Interviewer: The target is the transcriptional regulator SbtR-like C-terminal domain-containing protein, from the Terrabacteria group.

Target sequence: MLIASEGLPHAALARWVDFFVDFLVTKHGLAEVSPSNDPAFKSLHSYFLDRLVPICAQLLEAAASAGEILPDTDPTELLRGIGNLCIGAENNPRYNARRMVRLLIAGLSRQ

Starting minibinder: MEEEIEELIEEIISLMIFSVNDLDERIAEFFSDPNANSEDFEEIIKELKGYVKEIKSLLKKLKKLVKKMKKEE

Here is the predicted structure of the unmutated complex.
Amino acid sequence: MLIASEGLPHAALARWVDFFVDFLVTKHGLAEVSPSNDPAFKSLHSYFLDRLVPICAQLLEAAASAGEILPDTDPTELLRGIGNLCIGAENNPRYNARRMVRLLIAGLSRQ
Amino acid sequence: MEEEIEELIEEIISLMIFSVNDLDERIAEFFSDPNANSEDFEEIIKELKGYVKEIKSLLKKLKKLVKKMKKEE
Repeated sequence: MLIASEGLPHAALARWVDFFVDFLVTKHGLAEVSPSNDPAFKSLHSYFLDRLVPICAQLLEAAASAGEILPDTDPTELLRGIGNLCIGAENNPRYNARRMVRLLIAGLSRQ
Repeated sequence: MEEEIEELIEEIISLMIFSVNDLDERIAEFFSDPNANSEDFEEIIKELKGYVKEIKSLLKKLKKLVKKMKKEE
């Protein structure tokens, strides 16, 4: 496992989370214009989570093993929290959801 | 017009699925490579953000088509 460099695992987590936010925003935009409550669309949601949660878990474990974050961060809770921070961002130009997510990830640091 | 909308939705969904599958493969490779470094990880993220950019472009086209269809009433 490559996690020996100081700062690398936490930085990797932060970069991946930026991608995750981009992905969430895109998925939300698609849902707005697609038939709502379509069972196929809900299956797609599960498909994505089944793949993204384990990746988040790997990144969290790498950062925790390197001593960069506390070891008890739950990947599902984190992704749900990030999703909640992104709610309403499209309708409020004075709310910077990406900045708030970056603050959350920085706050996971052990110091 | 409805056919165009459905085709574009399918294209967006296909690209989203592709990007997540590509991510899954690349992350697995990254964690299994003892020589992988931060530049290798940044390259993975850069490519994935390229997919997101393309998806956003298609979504913009879709939103325009949906707006045009509603205008036709």

All structures and binding outcomes here are computed rather than measured.

The first design is I9->L + I13->P + K63->D. These binder residues rest against target L30, L44 and V33, respectively. Which way would binding move?

Designer: Sharply downward, by prediction, with no reliable pose. Proline interrupts helical hydrogen bonding, making P13 the main suspect, though the replacements can't be separated. The starting design remains our template.

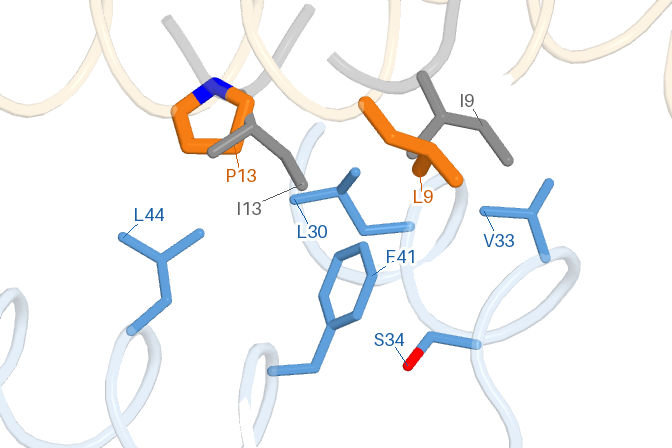
I13->P and I9->L near target L30 and L44, with old side chains gray, new ones orange and target residues blue. Throughout, dashed lines are the polar contacts of just the one model drawn; the description keeps to bonds found in a majority of the models.

Interviewer: Binder F31 lies against target Q58 and L59. Where does F31->H land relative to the template?

Designer: Far below it, and the predicted pose becomes uncertain. Histidine keeps a ring but is more polar, so it probably makes a poor partner for the target's leucine.

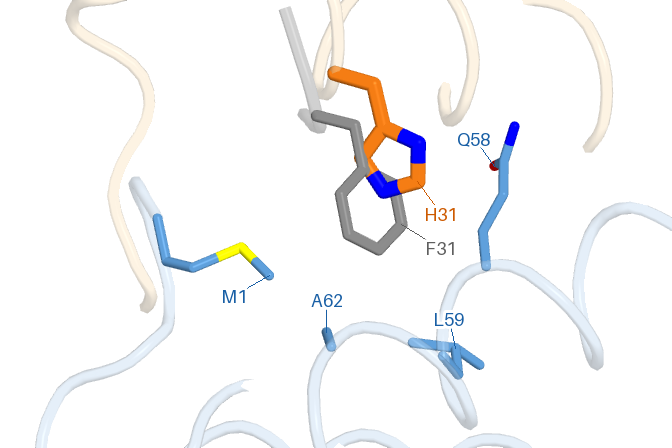
F31->H near target Q58 and L59.

Interviewer: Predict the affinity shift for L23->W + F41->E + L59->V. Binder L23 touches target W16, F19 and I55; binder F41 touches target A12 and L59; binder L59 touches target G29 and L30.

Designer: Affinity likely drops. W23 additionally reaches target F20 and L52, and E41 forms a salt bridge with target R15. However, position 41 gives up its nonpolar contacts and V59 loses target G29, which may outweigh those gains.

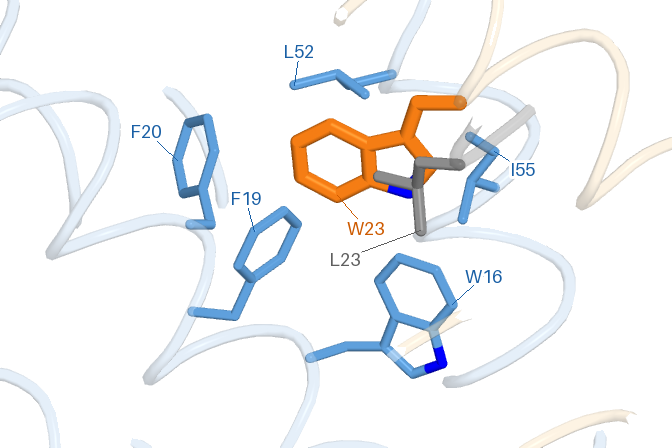
L23->W among target W16, F19, F20, L52 and I55.

Interviewer: Does M16->R + F31->M + E42->T compromise binding? M16 meets target F23, K27 and F48, F31 meets target Q58 and L59, and E42 pairs with target R15.

Designer: Yes, severely, in the prediction, and no convincing pose emerges. Arginine brings a positive charge toward aromatic rings and a lysine, while threonine cannot keep the salt bridge. Either could contribute.

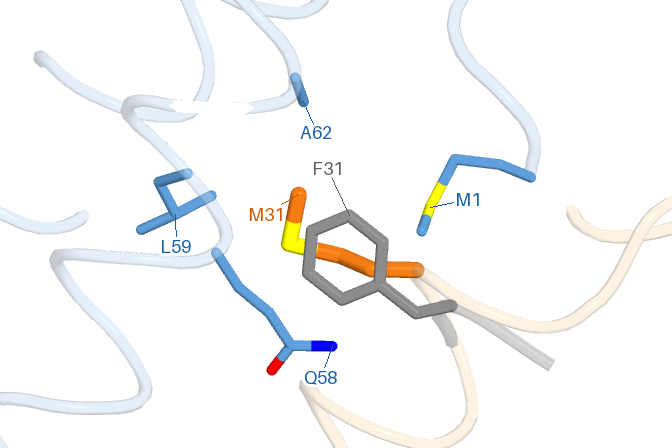
F31->M laid onto the template's pose, near target Q58 and L59.

Interviewer: Does I17->M + K49->D + K56->R sacrifice strength? I17 sits against target L44, Y47 and F48. K49 grazes target R15 and D22, and K56 pairs with D22 near target R98.

Designer: Yes, predicted strength falls. M17 gains a backbone hydrogen bond with Y47 but loses F48, D49 makes no lasting contact, and R56 keeps the salt bridge while still facing the like-charged R98. Poorer aromatic packing is one possible cause.

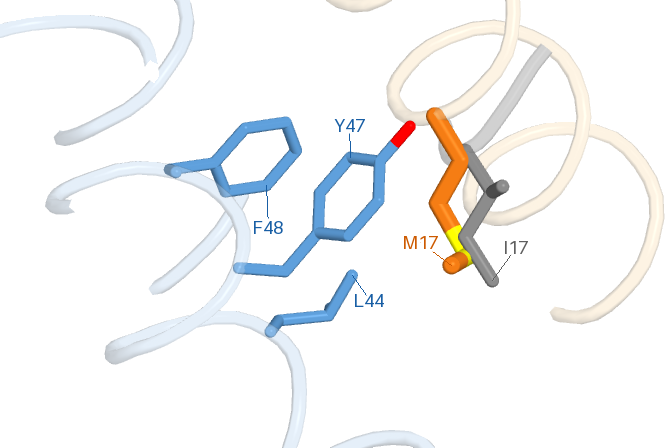
I17->M beside target L44, Y47 and F48.

Interviewer: Suppose the template acquires I9->R + I17->V. I9 touches target L30, and I17 touches target L44, Y47 and F48. Which way would binding go?

Designer: Upward, most likely, and this becomes the template. R9 hydrogen-bonds to target S34 and pairs with target D38. V17 loses L44 but keeps both rings, and binder K63 gains a salt bridge with target E32. The added polar contacts may help, though neither replacement can take the credit alone.

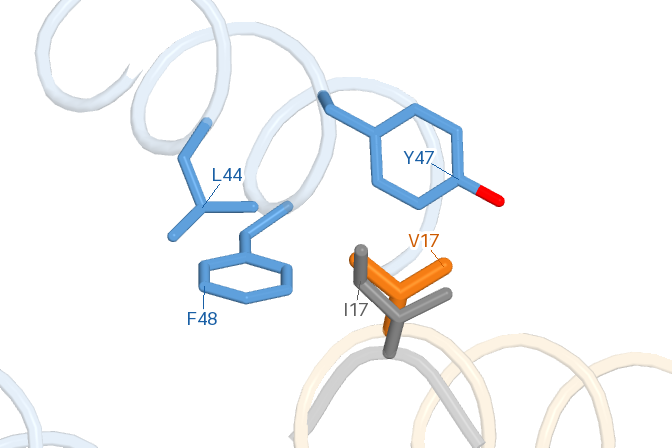
I17->V beside target L44, Y47 and F48.

Interviewer: Where does I12->Y + V17->P + L23->K land? I12 contacts target L30, V17 contacts target Y47 and F48, and L23 contacts target F19 and I55.

Designer: Far below the template, with no dependable predicted pose. A proline within the first helix and a lysine facing a hydrophobic patch are both plausible causes.

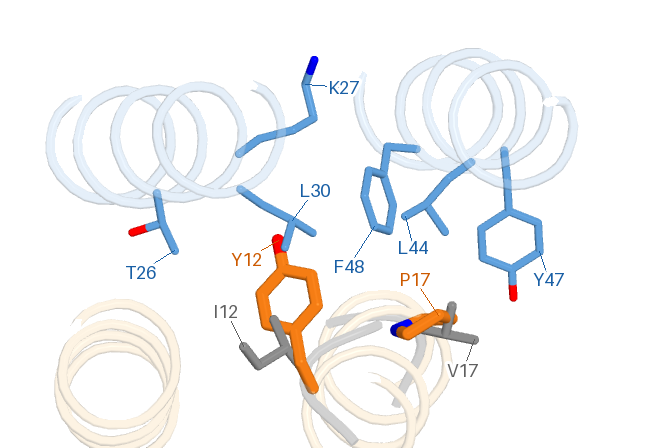
I12->Y and V17->P laid onto the template's pose, near target L30, Y47 and F48.

Interviewer: Predict how affinity shifts with F31->M alone, replacing the ring that meets target Q58 and L59.

Designer: Affinity is likely about unchanged, and the template keeps F31. M31 holds Q58, though not L59. Since methionine is tolerated and histidine isn't, nonpolar character seems to matter more than a ring. The earlier drop with F31->M therefore probably involved M16->R, E42->T or both.

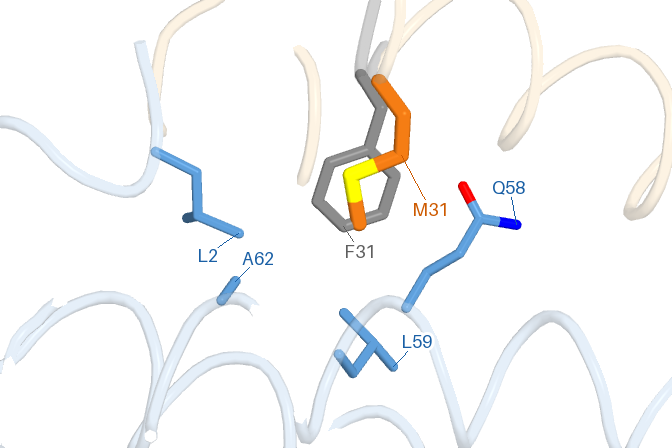
F31->M near target Q58 and L59.

Interviewer: Does F31->E + L59->V compromise binding? F31 again starts against target Q58 and L59, while binder L59 spans target T26, G29 and L30.

Designer: Yes, it is predicted to. E31 leaves both partners for target I3, and the shorter V59 loses T26. Binder R9 also loses its hydrogen bond to target S34. A charge at 31 and less reach at 59 may both cost packing.

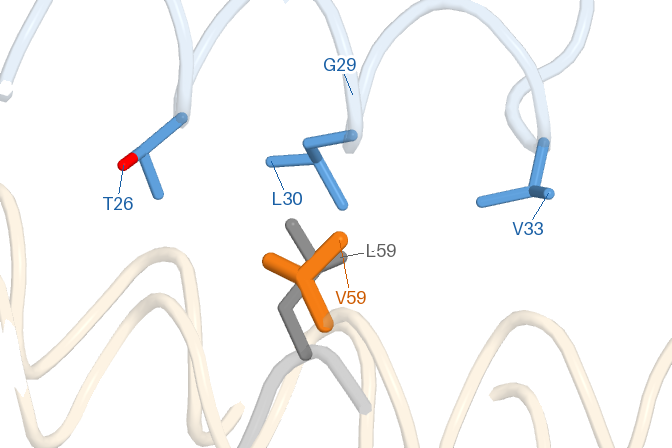
L59->V near target T26, G29 and L30.

Interviewer: Does L23->F + D33->S + K49->A sacrifice strength? L23 touches target F19 and I55, and D33 is in the binder's loop with no regular partner. K49 pairs with target D22, close to the like-charged R15.

Designer: Yes, computed strength declines. Binder F23 trades target F19 for W16, and neither S33 nor A49 engages the target. The lost salt bridge or the altered fit at 23 could be responsible.

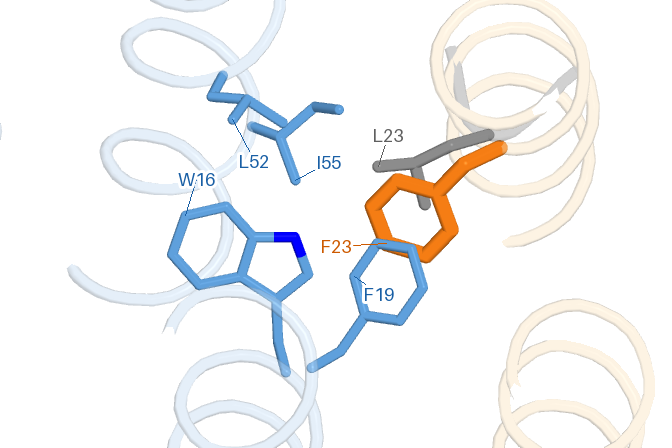
L23->F among target W16, F19 and I55.

Interviewer: Binder V52, on the second helix, rests on target F19 and D22. Which way would binding move with V52->I?

Designer: Upward, most likely, so I52 joins the template. It keeps both contacts and also reaches target F23. This is the only replacement, and the extra carbon probably fills space beside the target's rings.

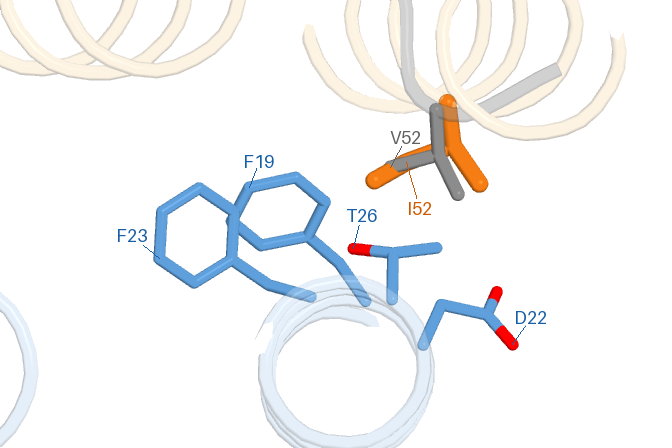
V52->I beside target F19, D22 and F23.

Interviewer: Where does F31->L + E42->I + I52->N land? F31 meets target Q58 and L59, E42 pairs with target R15, and I52 touches target F19, D22 and F23.

Designer: Far below the template, by prediction. L31 keeps only Q58, and I42 loses the salt bridge. N52 hydrogen-bonds to D22 but lets go of F23. One new hydrogen bond apparently can't offset the combined losses.

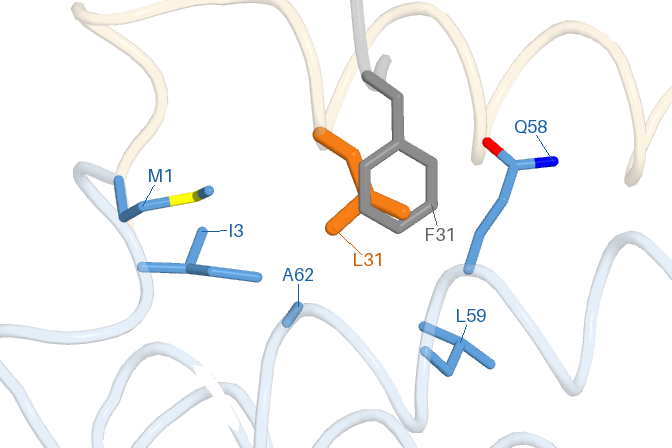
F31->L near target Q58 and L59.

Interviewer: Predict the shift for I13->V + V20->N + I52->E. I13 contacts target L30 and L44; V20 contacts target F23, F48 and R51; I52 contacts target F19, D22 and F23.

Designer: Affinity likely drops steeply, and the pose is unresolved. Two polar side chains now face aromatic surfaces, and E52 could also be repelled by target D22.

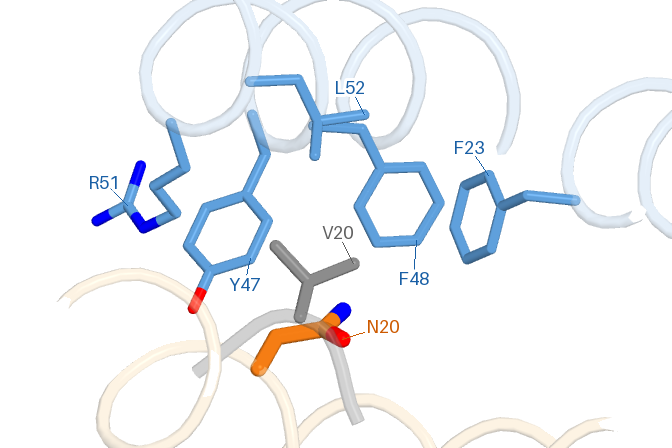
V20->N laid onto the template's pose, near target F23, F48 and R51.

Interviewer: Does M16->S + N21->Q compromise binding? M16 lies among target F23, K27 and F48, and N21 hydrogen-bonds to target Y47.

Designer: Yes, the predicted loss is large. Q21 keeps the hydrogen bond, but S16 reaches only F48. That points toward lost packing at 16, although the two replacements aren't separated.

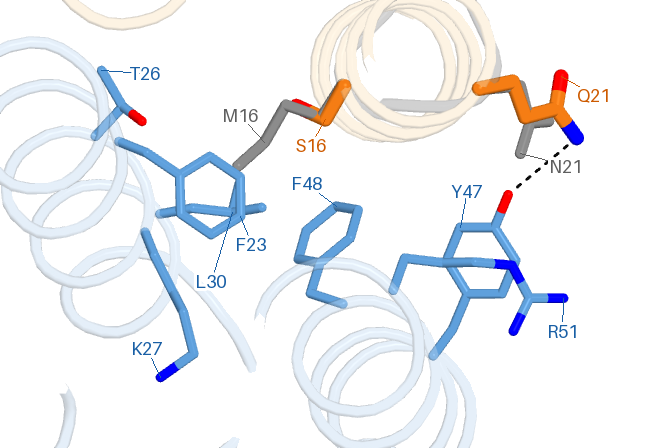
M16->S and N21->Q near target F23, K27, Y47 and F48.

Interviewer: Does I27->M + A36->S + K56->Q sacrifice strength? I27 touches target I55, A36 in the binder's loop brushes target M1, and K56 pairs with target D22.

Designer: No, predicted strength improves, and all three enter the template. M27 keeps I55, and S36 has no stable contact. Q56 trades the salt bridge for a hydrogen bond to target T26, while binder K49 gains a salt bridge with target D18. That rearrangement may help, but individual contributions are unknown.

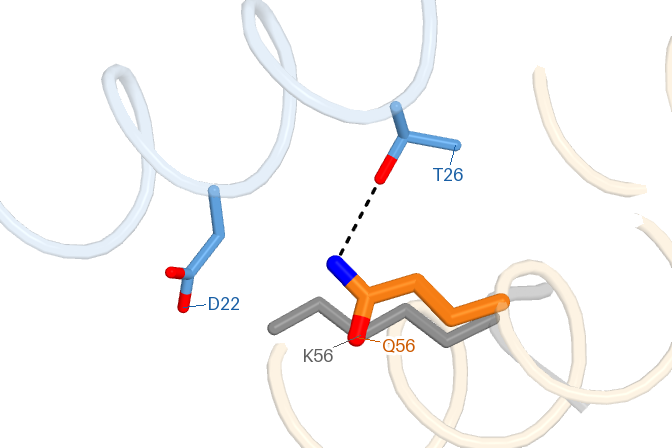
K56->Q beside target D22 and T26.

Interviewer: Imagine the template with I12->H + F30->Y + K63->R. I12 touches target L30, F30 has no consistent partner, and K63 rests on target G29 and pairs with target E32. Which way would binding move?

Designer: It probably stays about flat, so the template stands. H12 adds target T26, Y30 touches target I3 and hydrogen-bonds to the backbone of target A4, and R63 keeps E32. But binder Q56 loses its hydrogen bond and binder L59 loses target L30, so gains and losses may cancel.

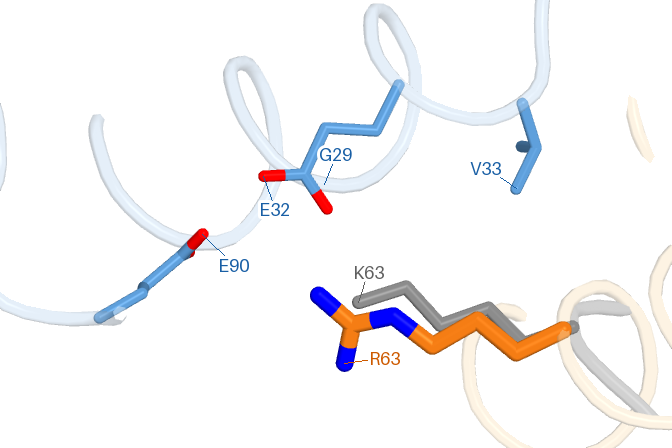
K63->R near target G29 and E32.

Interviewer: Where does S14->R + S19->M + N37->S land? Neither binder serine has a steady partner, and N37 just skims target S5.

Designer: Above the template, in the prediction, so these carry forward. M19 now nestles against target F19, R14 finds no partner, and S37 only brushes target L2. Methionine covering an aromatic ring is a plausible benefit, but binder V20 loses target F23 and binder I45 loses target W16, so contacts explain this only partly.

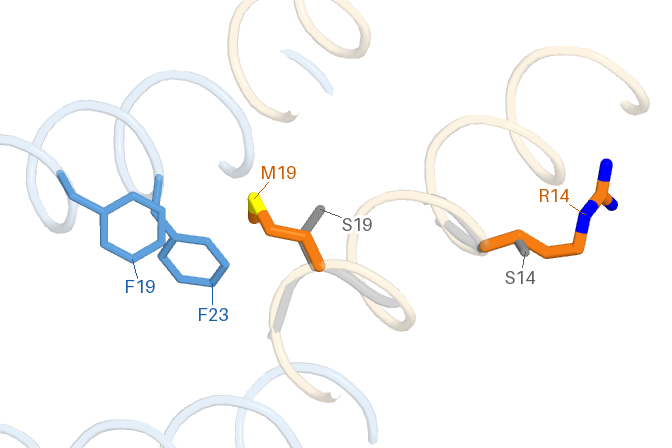
S19->M and S14->R, with target F19 and F23.

Interviewer: Which design is best overall?

Designer: That one, predicted to bind far better than the start, with a confidently modelled interface. It carries I9->R + S14->R + I17->V + S19->M + I27->M + A36->S + N37->S + V52->I + K56->Q.

Final sequence: MEEEIEELREEIIRLMVFMVNDLDERMAEFFSDPNSSSEDFEEIIKELKGYIKEIQSLLKKLKKLVKKMKKEE

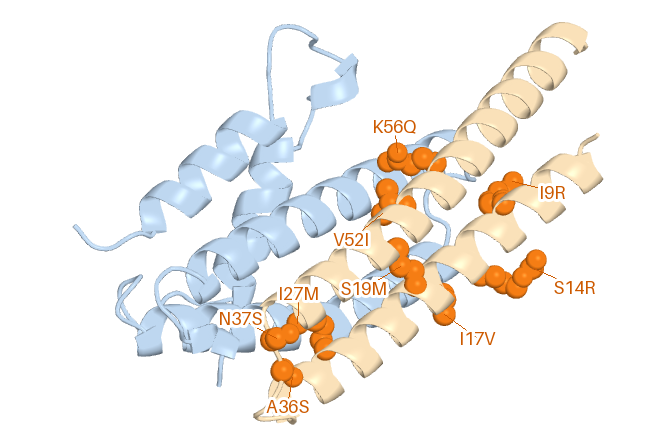
The final complex, with the target pale blue, the binder pale orange and side chains that differ from the start as orange spheres.

Interviewer: What does this target want from a binder?

Designer: The predictions favor two unbroken helices presenting a hydrophobic face. Binder M16, V17 and V20 cover the target's F23, Y47 and F48 patch, while M19, L23, L48 and I52 surround target F19. Binder I12, I13 and L59 meet target L30. The clearest preferences are isoleucine over valine at 52, and phenylalanine or methionine over histidine at 31.

Around that core, they favor complementary polar groups: binder E42 with target R15, K63 with target E32, N21 with target Y47, and Q56 with target T26. Arginine at 9 belongs to a favored pair, though its partners vary between models.

They disfavor proline in the first helix, polar or charged residues at 16, 20, 23, 41 and 52, aromatic rings at 23, and shortening 59. Those warnings come from combined replacements, so each is tentative. Extra contacts alone don't ensure better predicted binding, especially when existing packing is given up to make them.